User: The target is a bacterial helix-turn-helix family protein: MQVRIKEIMVEKGVSSVSLADTIGVSKVTVSNLINNKTMPSVETLEKIASALDVPMWQLFASPVEVTDKSELTALIQYKENFYKADTIEELENIVAKIKVK
The starting antibody Fv, numbered sequentially along each chain, is: VH: EVQLQQSGPELEKPGASVKISCKASGYTFLDGEVNWVKQSNGKSLEWIGNIAPRNGKTSYNQKFKGRATLTVDKSSSTAYMQLKSLTSEDSAVYYCARGDILTDTLDYWGQGTTLTVSS VL: DIQMTQSPASLSASVGETVTITCRASKNVDFFVAWYQQKQGKSPQLLVYNANNLAEGVPSRFSGSGSGTQFSLKINSLQPEDFGSYYCQHDVMYPLTFGGGTKLEIK

Modelled complex:
Amino acid sequence: MQVRIKEIMVEKGVSSVSLADTIGVSKVTVSNLINNKTMPSVETLEKIASALDVPMWQLFASPVEVTDKSELTALIQYKENFYKADTIEELENIVAKIKVK
Amino acid sequence: EVQLQQSGPELEKPGASVKISCKASGYTFLDGEVNWVKQSNGKSLEWIGNIAPRNGKTSYNQKFKGRATLTVDKSSSTAYMQLKSLTSEDSAVYYCARGDILTDTLDYWGQGTTLTVSS
Amino acid sequence: DIQMTQSPASLSASVGETVTITCRASKNVDFFVAWYQQKQGKSPQLLVYNANNLAEGVPSRFSGSGSGTQFSLKINSLQPEDFGSYYCQHDVMYPLTFGGGTKLEIK
Repeated sequence: MQVRIKEIMVEKGVSSVSLADTIGVSKVTVSNLINNKTMPSVETLEKIASALDVPMWQLFASPVEVTDKSELTALIQYKENFYKADTIEELENIVAKIKVK
Repeated sequence: EVQLQQSGPELEKPGASVKISCKASGYTFLDGEVNWVKQSNGKSLEWIGNIAPRNGKTSYNQKFKGRATLTVDKSSSTAYMQLKSLTSEDSAVYYCARGDILTDTLDYWGQGTTLTVSS
Repeated sequence: DIQMTQSPASLSASVGETVTITCRASKNVDFFVAWYQQKQGKSPQLLVYNANNLAEGVPSRFSGSGSGTQFSLKINSLQPEDFGSYYCQHDVMYPLTFGGGTKLEIK
């Protein structure tokens, strides 16, 4: 699984040392993440998404690149319900429904 | 073509404040951090801090925290450093410099602003 | 804070000689060291990033090396335009800190 952290850092103007400082990890850790040498924990991904001010799914998929190809498959269990999304737009709709409830 | 144009020399008295400007051109201002560096006696370099123009987030060297304030004006692509409670030890050349997002190196520097603090 | 100790403080050499400037970090900085050149009356300019990568437009007679706590900048076949001051800097964490500088004078 590849992450888009490097691309988002450039888009948001957030430097490697600034990101490391914000989320409490070493710059080596950030370097390994942006070069796809290590797989971050879910906890680390949450911190990165928050520090970059993006929803967590954007760490994995470009909103432009994915919405037209139906290459995403996501299966989500929330409480007693199951949801399936085949596009980023569908995933966003599921998240919005969960947040309202 | 990346340029960082700083404001001119400053002469101040102890206890005063000064605000130095750094106008950026030749790149997208919101996409880079602006760093500030003090050079004392034409030799010693000290990092003061930086600011991310997109969201205003600052980081400061503890030595300058509480005395230095970094701000930006997005509409004019200009960064500012305010230094208060001046002493003679603040007499130095102050640089702004662009921080590269991926390497964190200071790849473009302003021309420097000389500050003289004397009674 | 990480201290960067640079040596020598000054160095004299002739055109065509090879010189080496060293930098020691007080803590492990991995490969996150940059080198800057500052000519008299000018702003610093980036020479090397991540220990051994030359910045754009820097002549190949410059080279950087090292990792961990020991770093070097080497200038082969010294040219007249190379005189000035040289600084190492770590960028592994805040605060960013610089070495004390090396003044390179041409004999």
All structures here, and all verdicts on whether binding rises, falls or holds, are computed rather than measured.

What does VH Leu102→Ile do?

Advisor: It is predicted to bind more tightly and becomes the template. This CDR-H3 residue keeps its backbone hydrogen bond to the target's Ser16 and its packing against Lys6, while trading Val10 for Ile34. Isoleucine branches closer to the backbone, which may suit this hydrophobic patch.

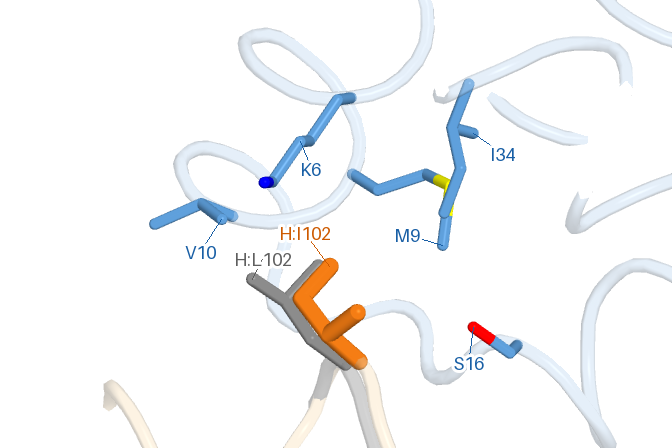
VH Leu102→Ile near target Lys6, Val10, Ser16 and Ile34, with the old side chain gray, the new one orange and the target blue. Dashes in these pictures mark polar contacts in a single prediction; some don't hold up in repeat predictions, and the text doesn't count them.

User: What about VL Asp30→Leu/Asp91→Tyr?

Advisor: This candidate is predicted to bind far more weakly. Leu30 in CDR-L1 rests against the target's Val28, as aspartate did. In CDR-L3, however, Tyr91 gives up a salt bridge and a backbone hydrogen bond to target Lys27. VL Val92 gains a backbone bond to that lysine but cannot balance its charge, so the missing acid is the likelier cause.

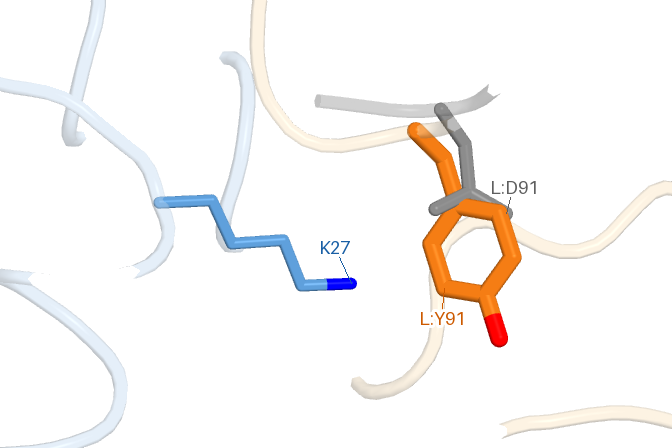
VL Asp91→Tyr beside target Lys27.

User: And VH Arg54→Lys/Asp104→Trp with VL Tyr94→Ser?

Advisor: Much weaker binding is predicted, and the complex cannot be modelled reliably. In the template, Arg54 of CDR-H2 bonds to the target's Glu11 backbone, and Tyr94 of CDR-L3 covers Val17, Ser18 and Asp21. Asp104 of CDR-H3 hydrogen-bonds to Ser15 and the Val17 backbone and forms a salt bridge with Lys27. Bulky, uncharged tryptophan seems ill suited to that role, though no swap can be singled out.

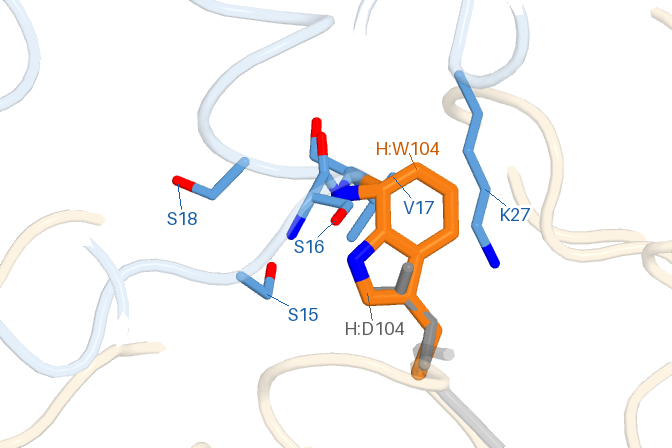
VH Asp104→Trp with target Ser15, Val17 and Lys27.

User: How does VH Ile101→Leu with VL Leu96→Phe fare?

Advisor: The pair is predicted to bind more tightly, and both swaps enter the template. Leu101 in CDR-H3 loses the target's Met9 and Val14 but still lies against Val10, Gly13 and Ser15, keeping the backbone bond to Ser16. In CDR-L3, Phe96 reaches target Val17, where leucine had no stable contact. That added hydrophobic packing may help, but either swap could be responsible.

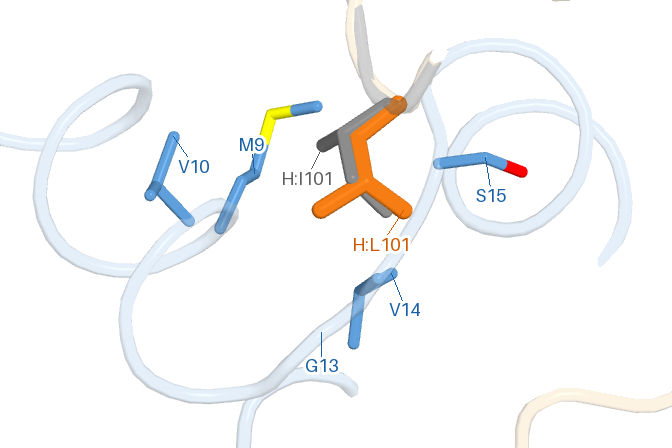
VH Ile101→Leu along target Met9, Val10, Gly13, Val14 and Ser15.

User: What happens with VH Ile102→Val/Asp104→Ile and VL Val92→Tyr?

Advisor: The prediction is for far weaker binding. The shorter Val102 loses the target's Ile34. Ile104 still touches Val17 but forfeits the hydrogen bonds and the Lys27 salt bridge, and neighbouring VH Thr103 loses its backbone bond to that lysine. Tyr92 in CDR-L3 only skims the surface, apparently offering little in return.

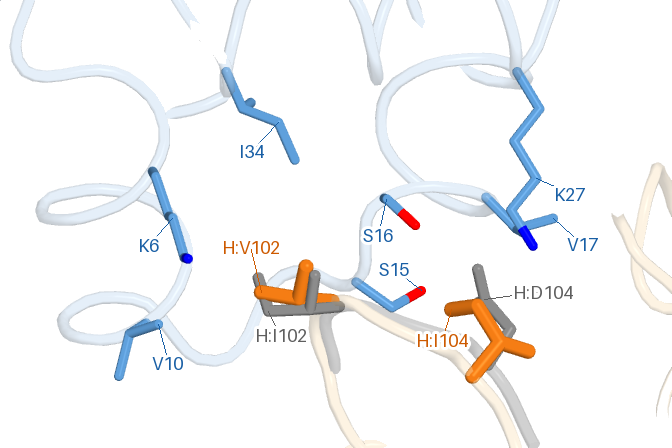
VH Ile102→Val/Asp104→Ile with target Lys6, Ser15, Val17, Lys27 and Ile34.

User: Consider VH Leu101→Gln with VL Tyr94→Trp/Phe96→Val.

Advisor: This combination is predicted to bind much more weakly. Gln101 adds a hydrogen bond to the target's Val10 backbone and Trp94 spreads from Val17 onto Ser18 and Asp21, while Val96 no longer reaches Val17. Losing the phenylalanine ring, or putting a polar group in leucine's place, may outweigh the new contacts.

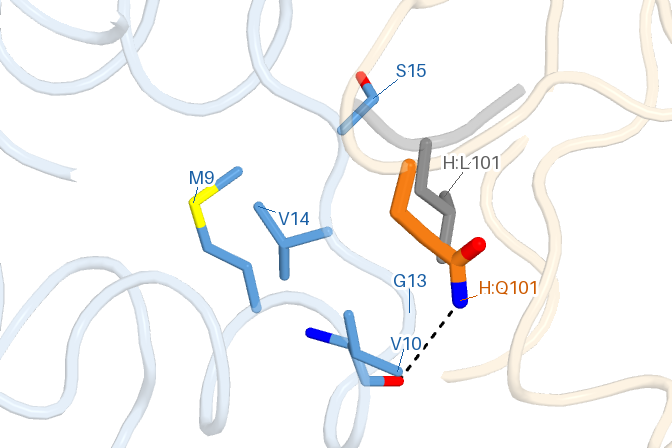
VH Leu101→Gln near target Val10, Gly13, Val14 and Ser15.

User: What does VH Asp104→Met do alone?

Advisor: It is predicted to bind more weakly. Methionine packs along the target's Ser15, Ser16 and Val17, but the hydrogen bonds and the salt bridge to Lys27 disappear. As a lone swap, it suggests that filling this space cannot replace aspartate's polar interactions.

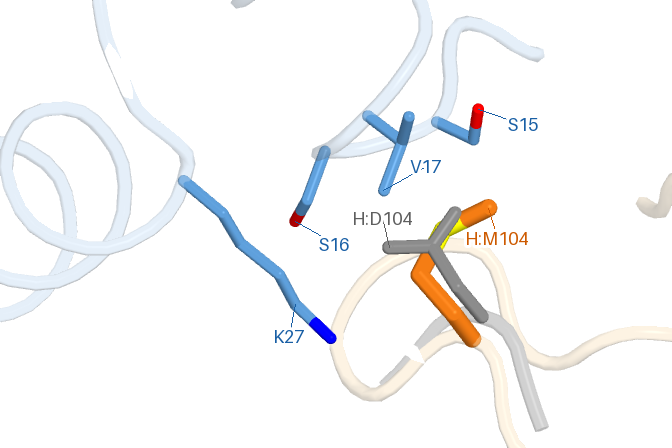
VH Asp104→Met with target Ser15, Ser16, Val17 and Lys27.

User: And VH Leu101→Met/Asp104→Glu?

Advisor: Weaker binding is the prediction. Glu104 hydrogen-bonds to the target's Ser15 and the backbone of Ser16 and Val17, yet misses the Lys27 salt bridge despite its charge. Its extra methylene may misplace the carboxylate. Met101 also shifts from target Val10 to Val14 and could share the cost.

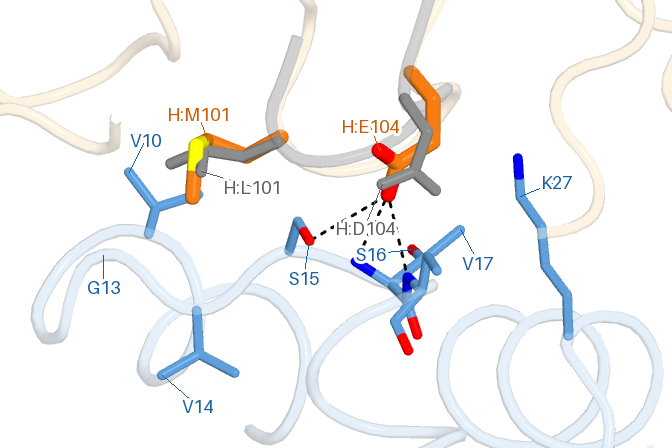
VH Leu101→Met/Asp104→Glu with target Val10, Val14, Ser15, Val17 and Lys27.

User: How about VH Leu101→Ile/Ile102→Thr with VL Phe96→Met?

Advisor: These swaps are predicted to make the antibody bind far more weakly. Both VH positions lose their backbone bonds to the target's Ser16, the small, polar Thr102 leaves Lys6 and Ile34, and Met96 only brushes Val17. Ile101 makes its Ser16 bond in earlier designs, so the combination probably unseats the loop.

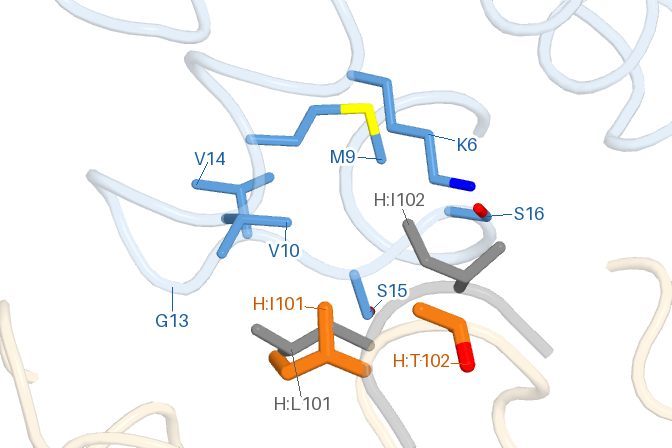
VH Leu101→Ile/Ile102→Thr near target Lys6, Val10, Gly13 and Ser16.

User: What comes of VH Asp31→Lys/Arg54→Ala with VL Val92→Asp?

Advisor: This candidate is predicted to bind more tightly and takes over as the template. The contacts do not readily explain why: Ala54 surrenders arginine's bond to the target's Glu11 backbone and its packing on Glu11 and Lys12, while VH Glu33 gains packing against Ser15. Charge may matter, since Lys31 in CDR-H1 grazes target Glu11, Asp92 grazes Lys27, and a positive group is removed from beside Lys12. No new salt bridge appears, and the swaps cannot be credited separately.

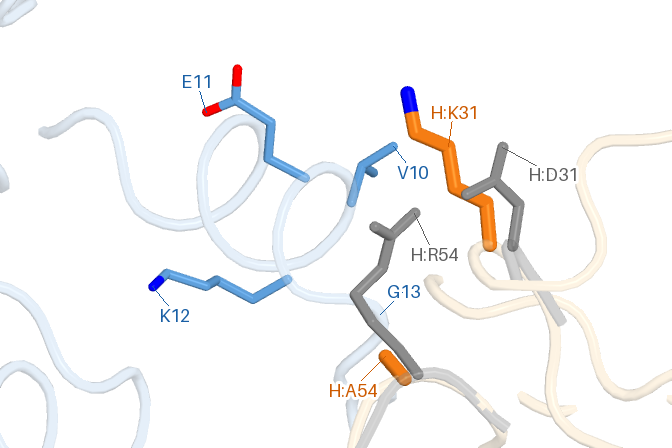
VH Asp31→Lys/Arg54→Ala near target Val10, Glu11, Lys12 and Gly13.

User: What about VH Leu101→Trp with VL Asp30→Asn/Phe96→Val?

Advisor: Predicted binding is far weaker. Trp101 moves from the target's Gly13 and Ser15 to Lys6 and Val10, and VH residues 101 to 103 lose their backbone bonds to Ser16 and Lys27. The large ring plausibly displaces CDR-H3. Asn30 keeps the contact with target Val28, but Val96 again falls short of Val17.

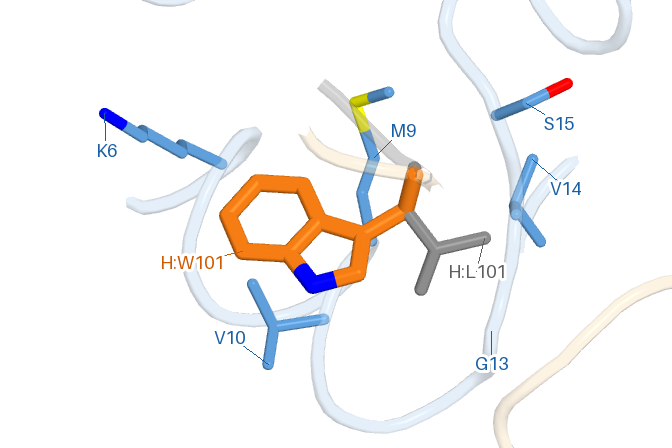
VH Leu101→Trp with target Lys6, Val10, Gly13 and Ser15.

User: Does VL Met93→Arg change anything?

Advisor: It is predicted to bind about as tightly, so the template stays. Either side chain at this CDR-L3 position only grazes the target's Val17, which probably explains why the added charge matters so little.

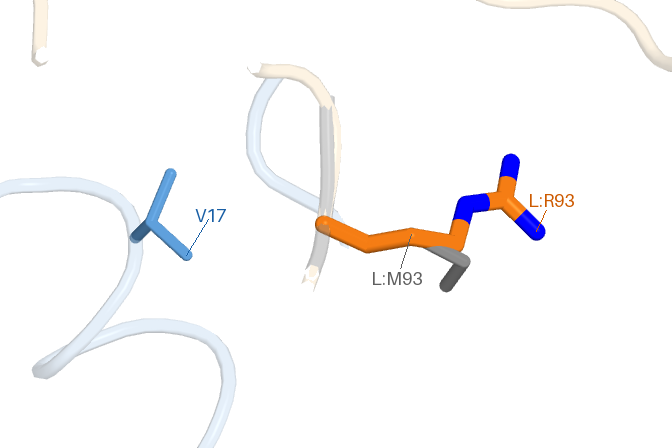
VL Met93→Arg near target Val17.

User: And VH Thr103→Val/Asp104→Ile with VL Phe96→Ile?

Advisor: This set is predicted to bind much more weakly. Val103 loses the backbone bond to the target's Lys27, and neither Ile104 nor Ile96 holds a lasting contact. The Thr103 bond also vanishes in the earlier Ile104 candidate, so its loss may reflect a shifted loop more than valine itself.

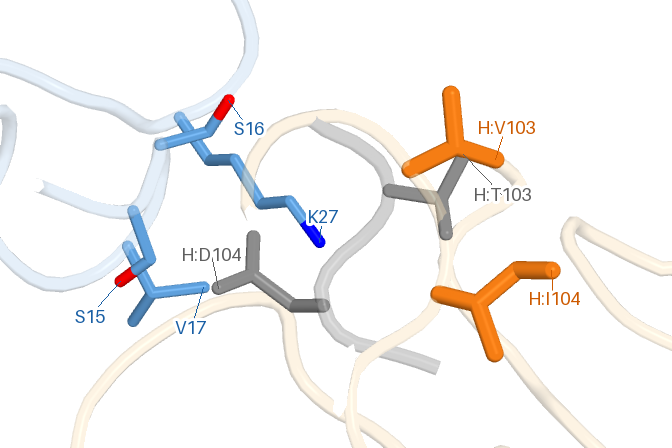
VH Thr103→Val/Asp104→Ile with target Ser15, Val17 and Lys27.

User: How does VH Ile102→Met with VL Met93→Ile do?

Advisor: Predicted binding is essentially unchanged, and neither swap is kept. In the current template, Ile102 lies against the target's Lys6 and Val10. Methionine exchanges Val10 for Met9 and keeps the Ser16 backbone bond, seemingly an even hydrophobic trade. Ile93 remains marginal to the interface.

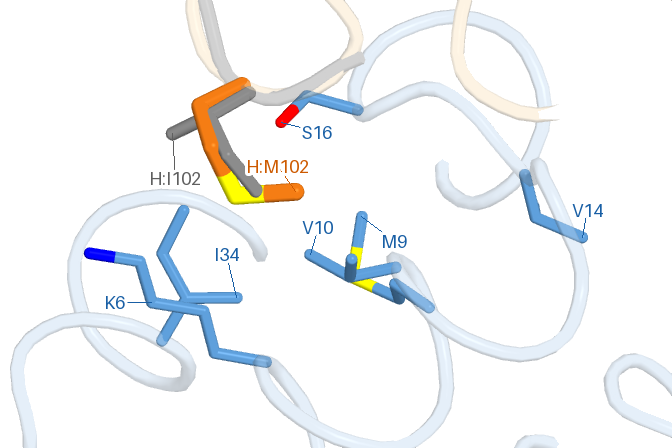
VH Ile102→Met with target Lys6, Met9, Val10 and Ser16.

User: What about VH Val34→Met with VL Phe31→Arg?

Advisor: The prediction shows no real change, leaving the template as it is. Position 34 in CDR-H1 has no stable target contact before or after, and position 31 in CDR-L1 only brushes the target's Ser31 either way.

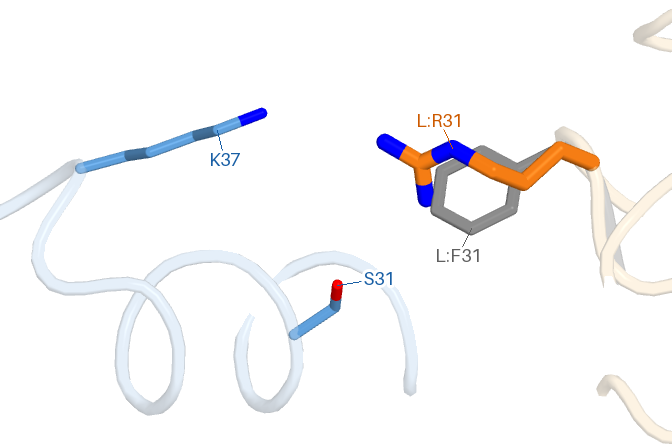
VL Phe31→Arg near target Ser31 and Lys37.

User: And VH Ile102→Phe with VL Asp30→Ser/Phe32→Arg?

Advisor: This candidate is predicted to bind far more weakly. Phe102 extends its packing to the target's Met9 and Ile34, but both CDR-L1 positions lose Val28. Arg32 also brings a positive charge close to target Lys27. That repulsion and the lost packing are the likely culprits, leaving Phe102's own effect unknown.

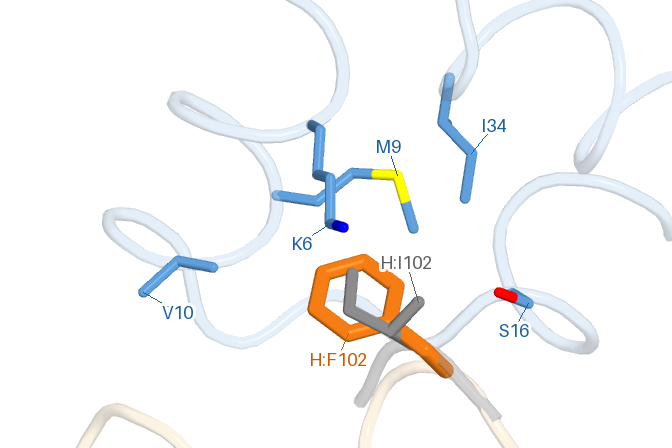
VH Ile102→Phe with target Lys6, Met9, Val10, Ser16 and Ile34.

User: Which design comes out best, and what does this target want?

Advisor: The best carries VH Asp31→Lys/Arg54→Ala/Ile101→Leu/Leu102→Ile and VL Val92→Asp/Leu96→Phe. It is predicted to bind far more tightly than the starting antibody, with a confidently modelled interface.

Its sequence is: VH: EVQLQQSGPELEKPGASVKISCKASGYTFLKGEVNWVKQSNGKSLEWIGNIAPANGKTSYNQKFKGRATLTVDKSSSTAYMQLKSLTSEDSAVYYCARGDLITDTLDYWGQGTTLTVSS VL: DIQMTQSPASLSASVGETVTITCRASKNVDFFVAWYQQKQGKSPQLLVYNANNLAEGVPSRFSGSGSGTQFSLKINSLQPEDFGSYYCQHDDMYPFTFGGGTKLEIK

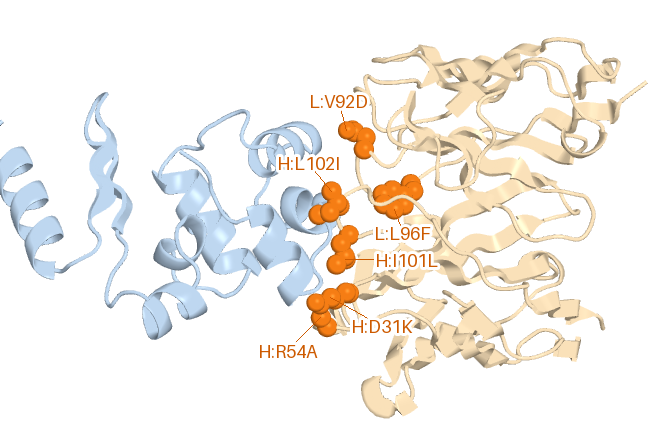
The whole final complex, with the target pale blue, the antibody pale orange and side chains that differ from the start as orange spheres.

The predictions favor acids around the target's Lys27, supplied by VH Asp104 and VL Asp91. Asp104 also hydrogen-bonds to the target where its Ser15 loop enters a helix, and every candidate replacing it fares worse. They favor medium-sized hydrophobic side chains at VH 101 and 102, leucine followed by isoleucine or perhaps methionine, with the CDR-H3 backbone bonded to target Ser16 and Lys27.

The favored design also has aromatic rings on the target's helical valines: VL Phe32 on Val28, and VL Tyr94 and Phe96 on Val17. VH Glu33 and Lys57 hydrogen-bond to target Ser15 and Thr22, though neither is varied here. VL 31, VL 93 and VH 34 appear tolerant.

Avoid removing either acid that pairs with target Lys27. Judging from combined swaps, the predictions also disfavor a positive charge at VL 32, a very bulky or polar residue at VH 101, and smaller side chains at VH 102 or VL 96.